Researcher: The target is a VOC family protein from Kribbella: MEDPSKTTPRAASEDLGMGRIVHVEIVAEDHDRAAKFYREVFAWEVTPAPVPDGYLLAATGPGEGIDGAIMSSRYQSQPTIAWIEVDDLQATLEGARAAGGTPIGEIQDLPGVGRLSYLRDTEGVLVGLRQA

The starting nanobody, numbered sequentially rather than by an antibody scheme, is: QVQLQESGGGLVQAGGSLRLSCAGSGRIDDDYTMAWFRQAPGKEREFVSSIFWGNGRTVYRDSVKGRFTIARDNAANAVYLQMNSLKPEDTAVYYCAAIIGPYLPHYWGQGTQVTVSS

Here is the predicted structure of the unmutated complex.
């Protein structure tokens, strides 16, 4: 049996120490019209995601930065959603609750992407969380 | 865990009406969007209409605007799709879904068949 200290859950601060934005979603009334704008102005490569219609993946360019998505307001009314990658999703949700946030829904496991969840921060802003 | 069950499908003449129901069991968070999708033979599943569970805002695909009405009843834990002026092109299996994330509907019903004869 491994040492109990090795199996001890990581400290809350350690589990919450890494939280980088890795994906950003832009919500649009007409996602195809929005995709045209971003392609023309910023040369984004925008392609359909392998999910129900109305979600477009956006490759925003080579080099530093992050990629994102453009999606239909049929699924979401918040104009922009940031996705934060974390080391331990369960611990992050517990820490978020203790800090005044509200975890939303259940943790979902999406093959090829990771474990996903949502929370509302103290200001009511919806944020996505991913554990790779 | 949310479970969804559709009902109300059937055979109807063109120009007629049907009302679909989607009963949820289990708590539906205010942050969920409830939606109807449909899939005709040989076609991909497509969005029909959605309603935000918390605030009731609705969205419709263009081809059904003015003919279909989505509604919610939070107390009954249910969503409805009133379909008027039905056309043969509306023939499909209709699915209810609960969506909170952008990649996949989190929960799906089993589907209910709607057949519109000319």
């Amino acid at each position: 049996m491994e040492d109990p200290s090795k199996t001890t859950p990581r400290a809350a601060s350690e589990d919450l120490g890494m939280g980088r934005i890795v994906h950003v979603e832009i919500v649009a009334e007409d996602h195809d019209r929005a995709a045209k704008f971003y392609r023309e102005v910023f040369a984004w490569e925008v392609t359909p995601a392998p999910v129900p219609d109305g979600y477009l993946l956006a490759a925003t360019g080579p080099g530093e930065g992050i990629d994102g998505a453009i999606m239909s307001s049929r699924y979401q009314s918040q104009p922009t959603i940031a996705w934060i990658e974390v080391d331990d999703l369960q611990a992050t949700l517990e820490g978020a609750r203790a800090a005044g946030g509200t975890p939303i829904g259940e943790i979902q496991d999406l093959p090829g992407v990771g474990r996903l969840s949502y929370l509302r921060d103290t200001e009511g802003v919806l944020v996505g969380l991913r554990q790779a | 865990q949310v479970q969804l069950q559709e009902s109300g499908g059937g055979l109807v003449q063109a120009g007629g009406s049907l009302r679909l129901s989607c009963a949820g069991s289990g708590r539906i968070d205010d942050d969920y969007t409830m939606a109807w999708f449909r899939q005709a033979p040989g076609k991909e599943r497509e969005f029909v209409s959605s309603i935000f569970w918390g605030n009731g805002r609705t969205v419709y695909r263009d081809s059904v605007k003015g003919r279909f009405t989505i509604a919610r009843d939070n107390a009954a834990n249910a969503v409805y799709l009133q379909m008027n002026s039905l056309k043969p092109e509306d023939t499909a299996v209709y699915y209810c879904a609960a969506i909170i994330g952008p990649y996949l509907p989190h929960y799906w019903g089993q589907g209910t068949q709607v057949t519109v004869s000319s």

Modeller: All structures and effects on binding here are computed, not measured.

Researcher: What happens with Ile100 to Pro and Tyr107 to Phe, in the binder's CDR3?

Modeller: The pair scores far below the start, which remains our template. Ile100 rests against target Ile104 and Tyr118, and Tyr107 hydrogen-bonds to target Glu106. The variant cannot be placed reliably, so its contacts are unknown and neither replacement can be singled out.

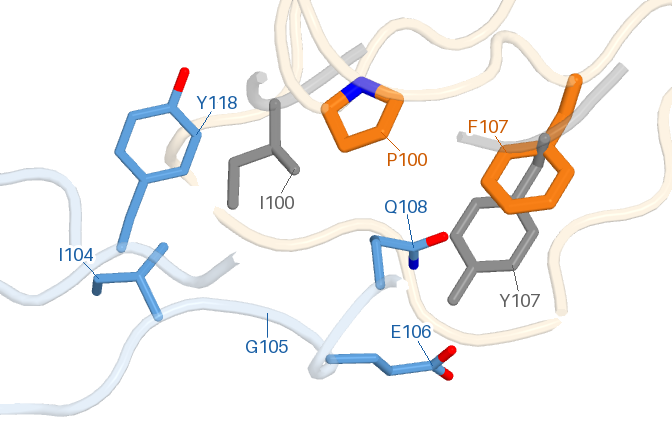
Ile100 to Pro and Tyr107 to Phe, with old side chains gray, new ones orange, and target residues including Ile104, Glu106 and Tyr118 blue. Each close-up shows one of several predicted models, with close polar atoms joined by dashes; the text goes by what most predictions agree on, which may be fewer bonds.

Researcher: And Thr33 to Val in CDR1, with Pro102 to Ala in CDR3?

Modeller: This step is predicted to improve binding and becomes the template. Val33 keeps threonine's contact with target Tyr75, without the hydrogen bond to its backbone. Ala102 trades proline's contacts with target Tyr55 and Met71 for packing and a backbone hydrogen bond with Tyr118.

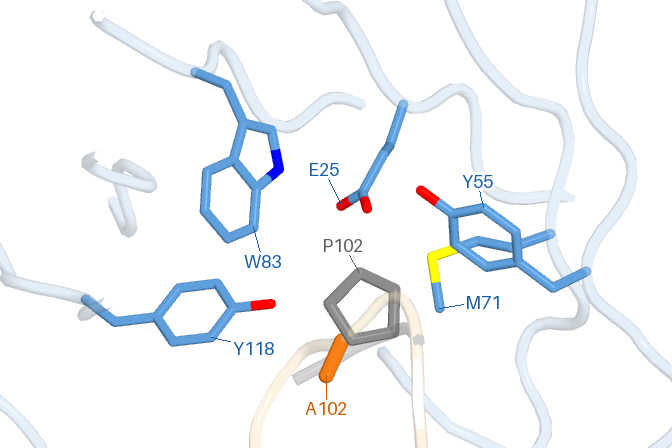
Pro102 to Ala, with target Tyr55, Met71 and Tyr118.

Researcher: What about Ile99 to Tyr in CDR3?

Modeller: It scores below the template and is dropped. Either residue touches target Tyr75, but binder Val33 and Phe37 now lose that ring, and binder Ser50 loses its bond to target Arg74. Despite new CDR3 contacts, the larger side chain may crowd this patch.

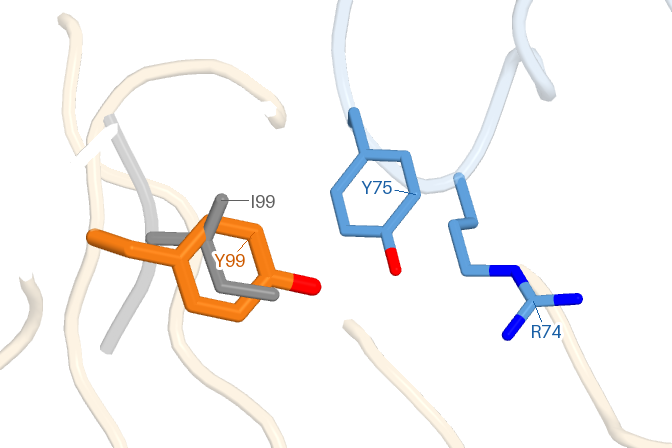
Ile99 to Tyr, with target Arg74 and Tyr75.

Researcher: Leu104 to Asn, also in CDR3?

Modeller: It scores about level with the template, which stays. Leucine's contact with target Val51 disappears, as does binder Ala102's backbone hydrogen bond, suggesting neither contributes much.

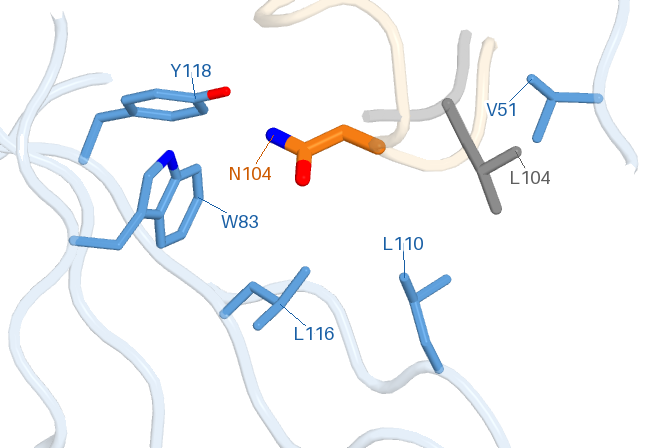
Leu104 to Asn, with target Val51 and Leu110.

Researcher: Suppose Asn55 to Asp in CDR2 accompanies Ile99 to Tyr?

Modeller: That design is predicted to bind worse and is set aside. Position 55 makes no lasting contact either way. Tyr99 hydrogen-bonds to the backbone of target Arg74, but binder Val33 and Phe37 again lose target Tyr75, consistent with crowding.

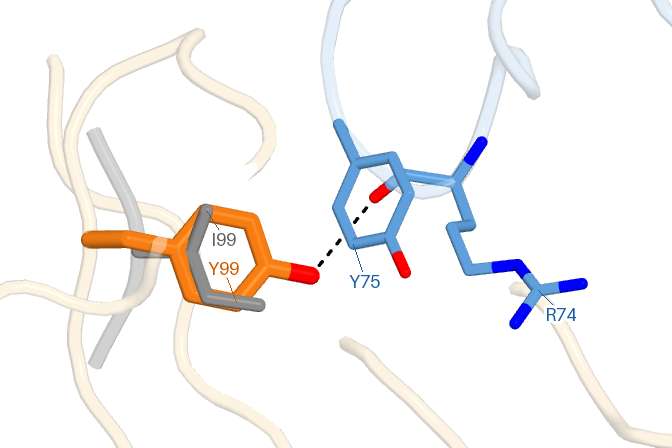
Ile99 to Tyr, beside target Arg74 and Tyr75.

Researcher: How do Arg57 to Thr in CDR2 and Ala102 to Trp fare?

Modeller: They score below the template, so neither stays. Thr57 loses arginine's hydrogen bond to the backbone of target Ser73. Trp102 leaves target Tyr118 and spreads over a patch including Tyr55, Met71 and Tyr75. Wider contact apparently fails to offset the losses.

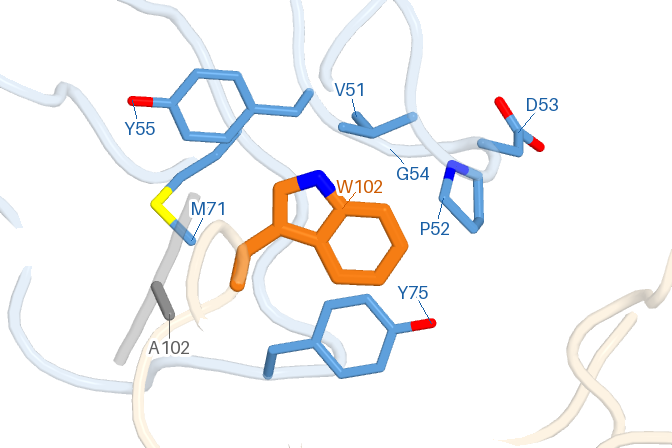
Ala102 to Trp, with target Pro52, Tyr55, Met71 and Tyr75.

Researcher: And His106 to Tyr in CDR3?

Modeller: It scores above the template and is carried forward. Neither residue touches the target consistently, so the contacts do not explain the gain.

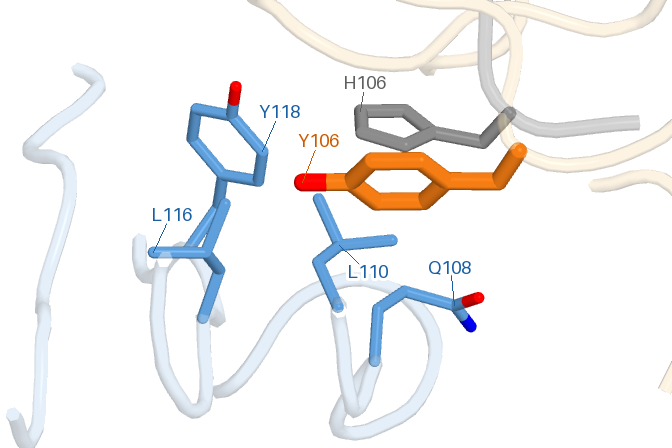
His106 to Tyr, with target Gln108 and Leu110.

Researcher: What about Phe52 to His in CDR2, with Leu104 to Asn?

Modeller: This design is predicted to bind better and becomes the template. Phe52 lay against target Arg74, Tyr75 and Gln76; histidine hydrogen-bonds to Gln76 and Ser77, plausibly suiting that polar loop. Asn104 reaches target Gln108, whereas leucine had no stable partner in this template. The binder also shifts, giving its Asp29 a salt bridge to target Arg120, so neither replacement earns sole credit.

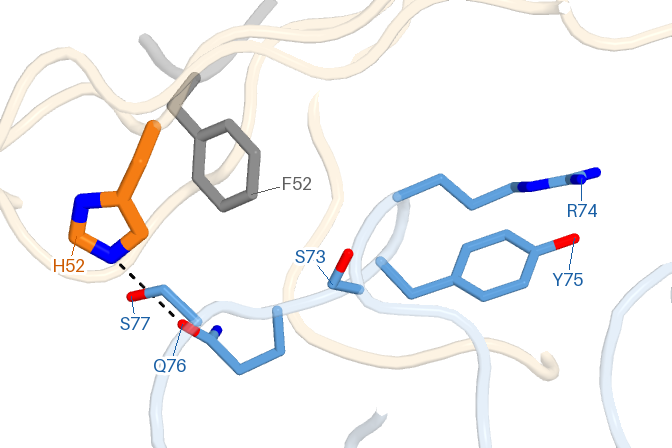
Phe52 to His, with target Gln76 and Ser77.

Researcher: Asp29 to Thr in CDR1, with Gly101 to Arg in CDR3?

Modeller: They are predicted to impair binding greatly and are discarded. Glycine only grazed the target, while Arg101 forms a salt bridge with its Glu25 and a hydrogen bond with Tyr55. However, Thr29 gives up the bridge to target Arg120, and binder Asp31 and His52 lose their bonds to target Gln76. Those losses may outweigh the gains.

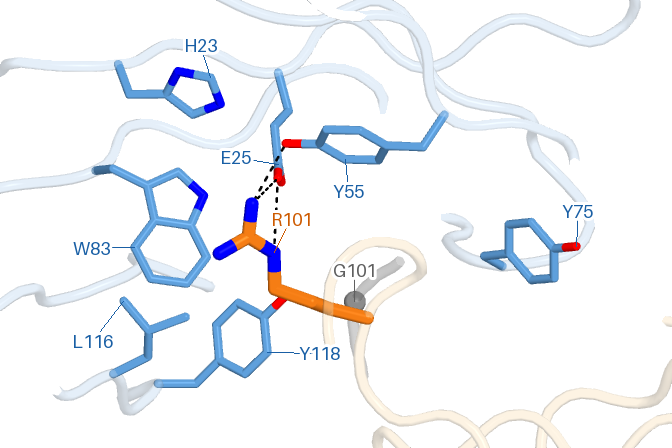
Gly101 to Arg, with target Glu25, Tyr55, Trp83 and Tyr118.

Researcher: What does Asp31 to Ile do in CDR1?

Modeller: It scores far below the template, so aspartate stays. Isoleucine still touches target Leu126 but cannot pair with Arg120, and its backbone bond moves from target Gln76 to Ser77. That arginine probably needs a polar partner here.

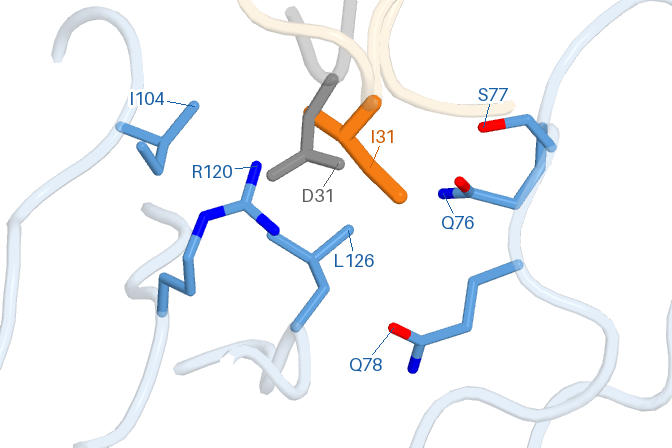
Asp31 to Ile, with target Gln76, Ser77, Arg120 and Leu126.

Researcher: And Ser50 to Thr with His52 to Gln, both in CDR2?

Modeller: The pair is predicted to impair binding and is dropped. Gln52 preserves hydrogen bonds to target Gln76 and Ser77, but Thr50 merely touches Arg74, whose backbone serine bonded. That loss may matter, as may binder Val33 leaving target Tyr75.

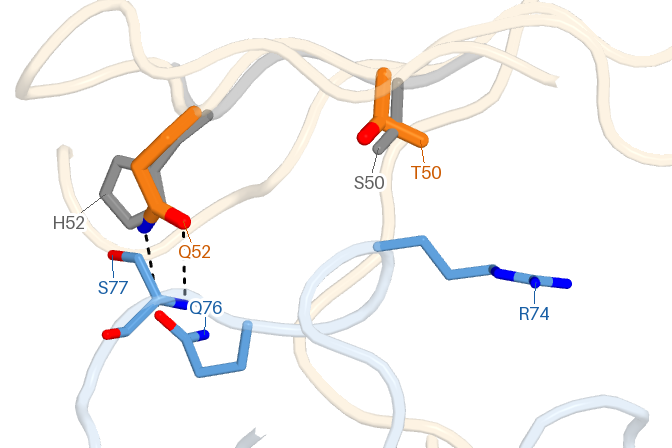
Ser50 to Thr and His52 to Gln, with target Arg74, Gln76 and Ser77.

Researcher: How about Asp29 to Tyr with Ala102 to Ile?

Modeller: This step scores below the template, which stands. Tyr29 keeps contact with target Ile104 but lacks the charge to bridge to Arg120. Where alanine touches target Tyr55, Met71 and Tyr75 in this template, Ile102 retains only Tyr55.

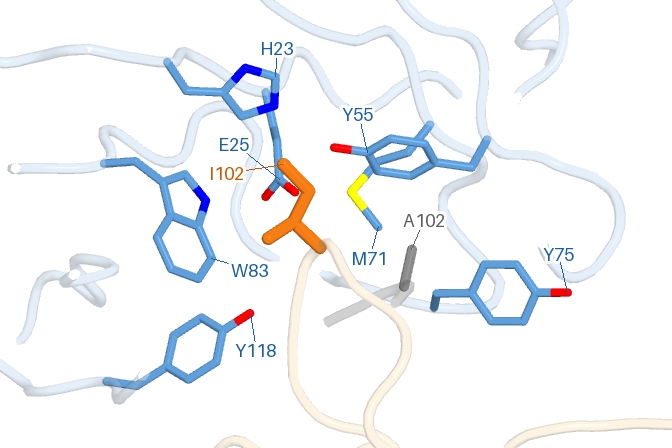
Ala102 to Ile, with target Tyr55, Met71 and Tyr75.

Researcher: His52 to Lys, together with Tyr106 to Arg?

Modeller: The variant is predicted to bind far worse and is not kept. Unlike tyrosine, Arg106 reaches target Pro52 and Tyr75. Lys52 holds target Ser77 but loses Gln76, as does the backbone of binder Asp31. Disturbing that network again appears costly.

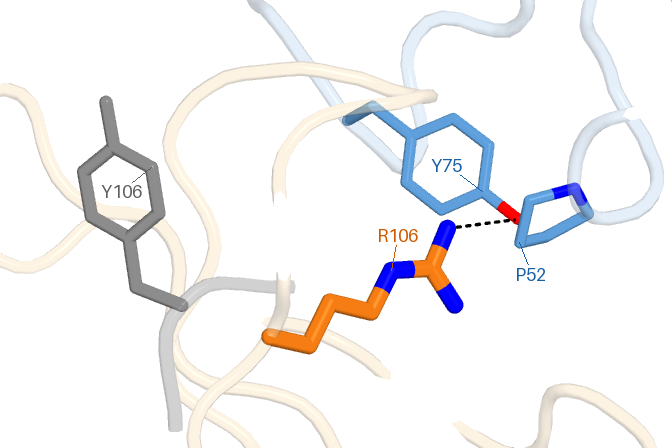
Tyr106 to Arg, with the old binder overlaid on the new pose, beside target Pro52 and Tyr75.

Researcher: What about Ala102 to Leu alone?

Modeller: It scores far below the template, so alanine stays. Leucine keeps target Tyr55 and Tyr75 but loses Met71, while binder Asp31 and His52 lose their bonds to target Gln76. Extra bulk here may unseat other parts of the interface.

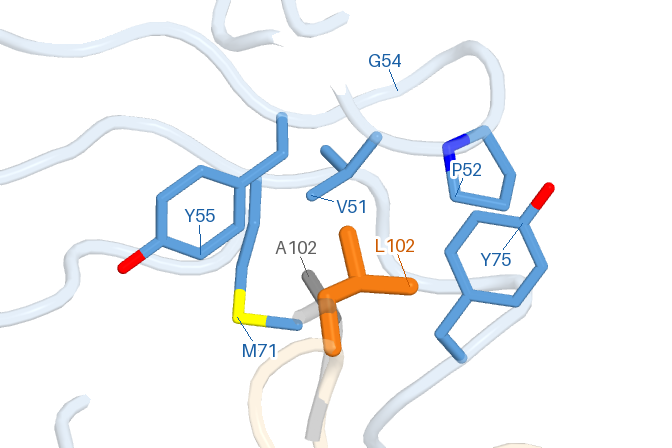
Ala102 to Leu, with target Tyr55, Met71 and Tyr75.

Researcher: And Val33 to Thr, restoring the starting residue?

Modeller: It is predicted to impair binding greatly, and valine is retained. Both touch target Tyr75, but with threonine, binder Asp29 loses its bridge to target Arg120 and binder Asp31 its bond to target Gln76. Since valine and threonine are similar in shape, a nonpolar surface probably seats better against the ring.

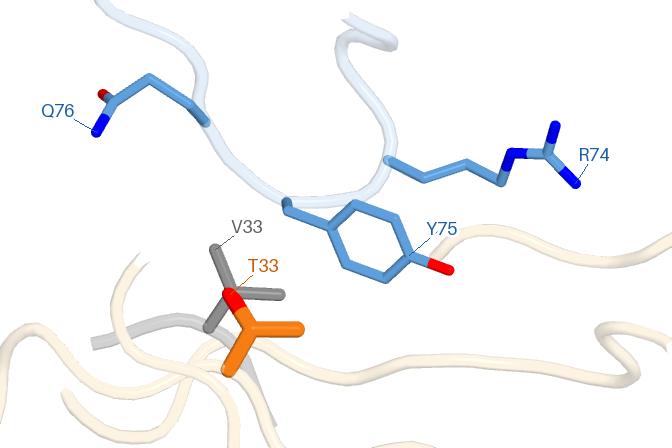
Val33 to Thr, with target Arg74, Tyr75 and Gln76.

Researcher: What happens with Asp31 to Asn, plus Tyr103 to Val in CDR3?

Modeller: They score above the template, and both are kept. Asn31 replaces the salt bridge to target Arg120 with a hydrogen bond, preserving contacts with Gln76, Ile104 and Leu126. Val103 keeps target Tyr55 while shedding Val51, Pro52 and Leu110, and binder Tyr106 now meets target Tyr75. The two contributions cannot be separated.

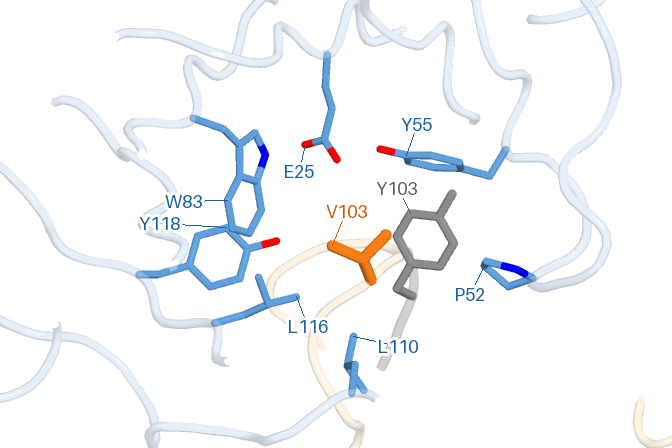
Tyr103 to Val, with target Pro52, Tyr55 and Leu110.

Researcher: Which design is best overall?

Modeller: That one, which scores far above the start and has a confidently predicted interface: QVQLQESGGGLVQAGGSLRLSCAGSGRIDDNYVMAWFRQAPGKEREFVSSIHWGNGRTVYRDSVKGRFTIARDNAANAVYLQMNSLKPEDTAVYYCAAIIGAVNPYYWGQGTQVTVSS

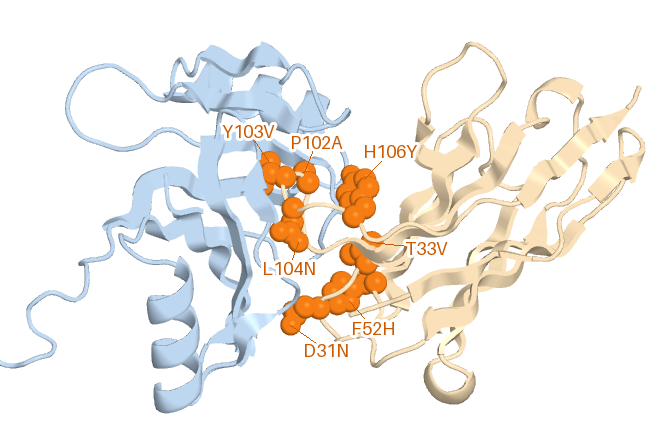
The final complex, with the target pale blue, the binder pale orange, and side chains that differ from the start as orange spheres.

Researcher: What does this target want from a binder?

Modeller: The predictions favor nonpolar packing around target Tyr75, from binder Val33 and Ile99, flanked by hydrogen bonds. Binder Arg57 and Ser50 supply those to the backbone of target Ser73 and Arg74, and binder His52 to target Gln76 and Ser77. Target Arg120 appears best served by an acid at binder position 29 and a polar partner, Asp or Asn, at 31. In CDR3, Ile100 covers target Ile104, Tyr118 and Leu126, and a small alanine at 102 fits against target Tyr55 and Tyr75. Tyrosine is also favored at binder position 106, for unclear reasons.

They disfavor threonine at binder position 33, isoleucine at 31, tyrosine at 99 and bulk at 102. Be wary of new contacts that cost the hydrogen bonds to target Gln76: every variant that loses them is predicted to bind worse.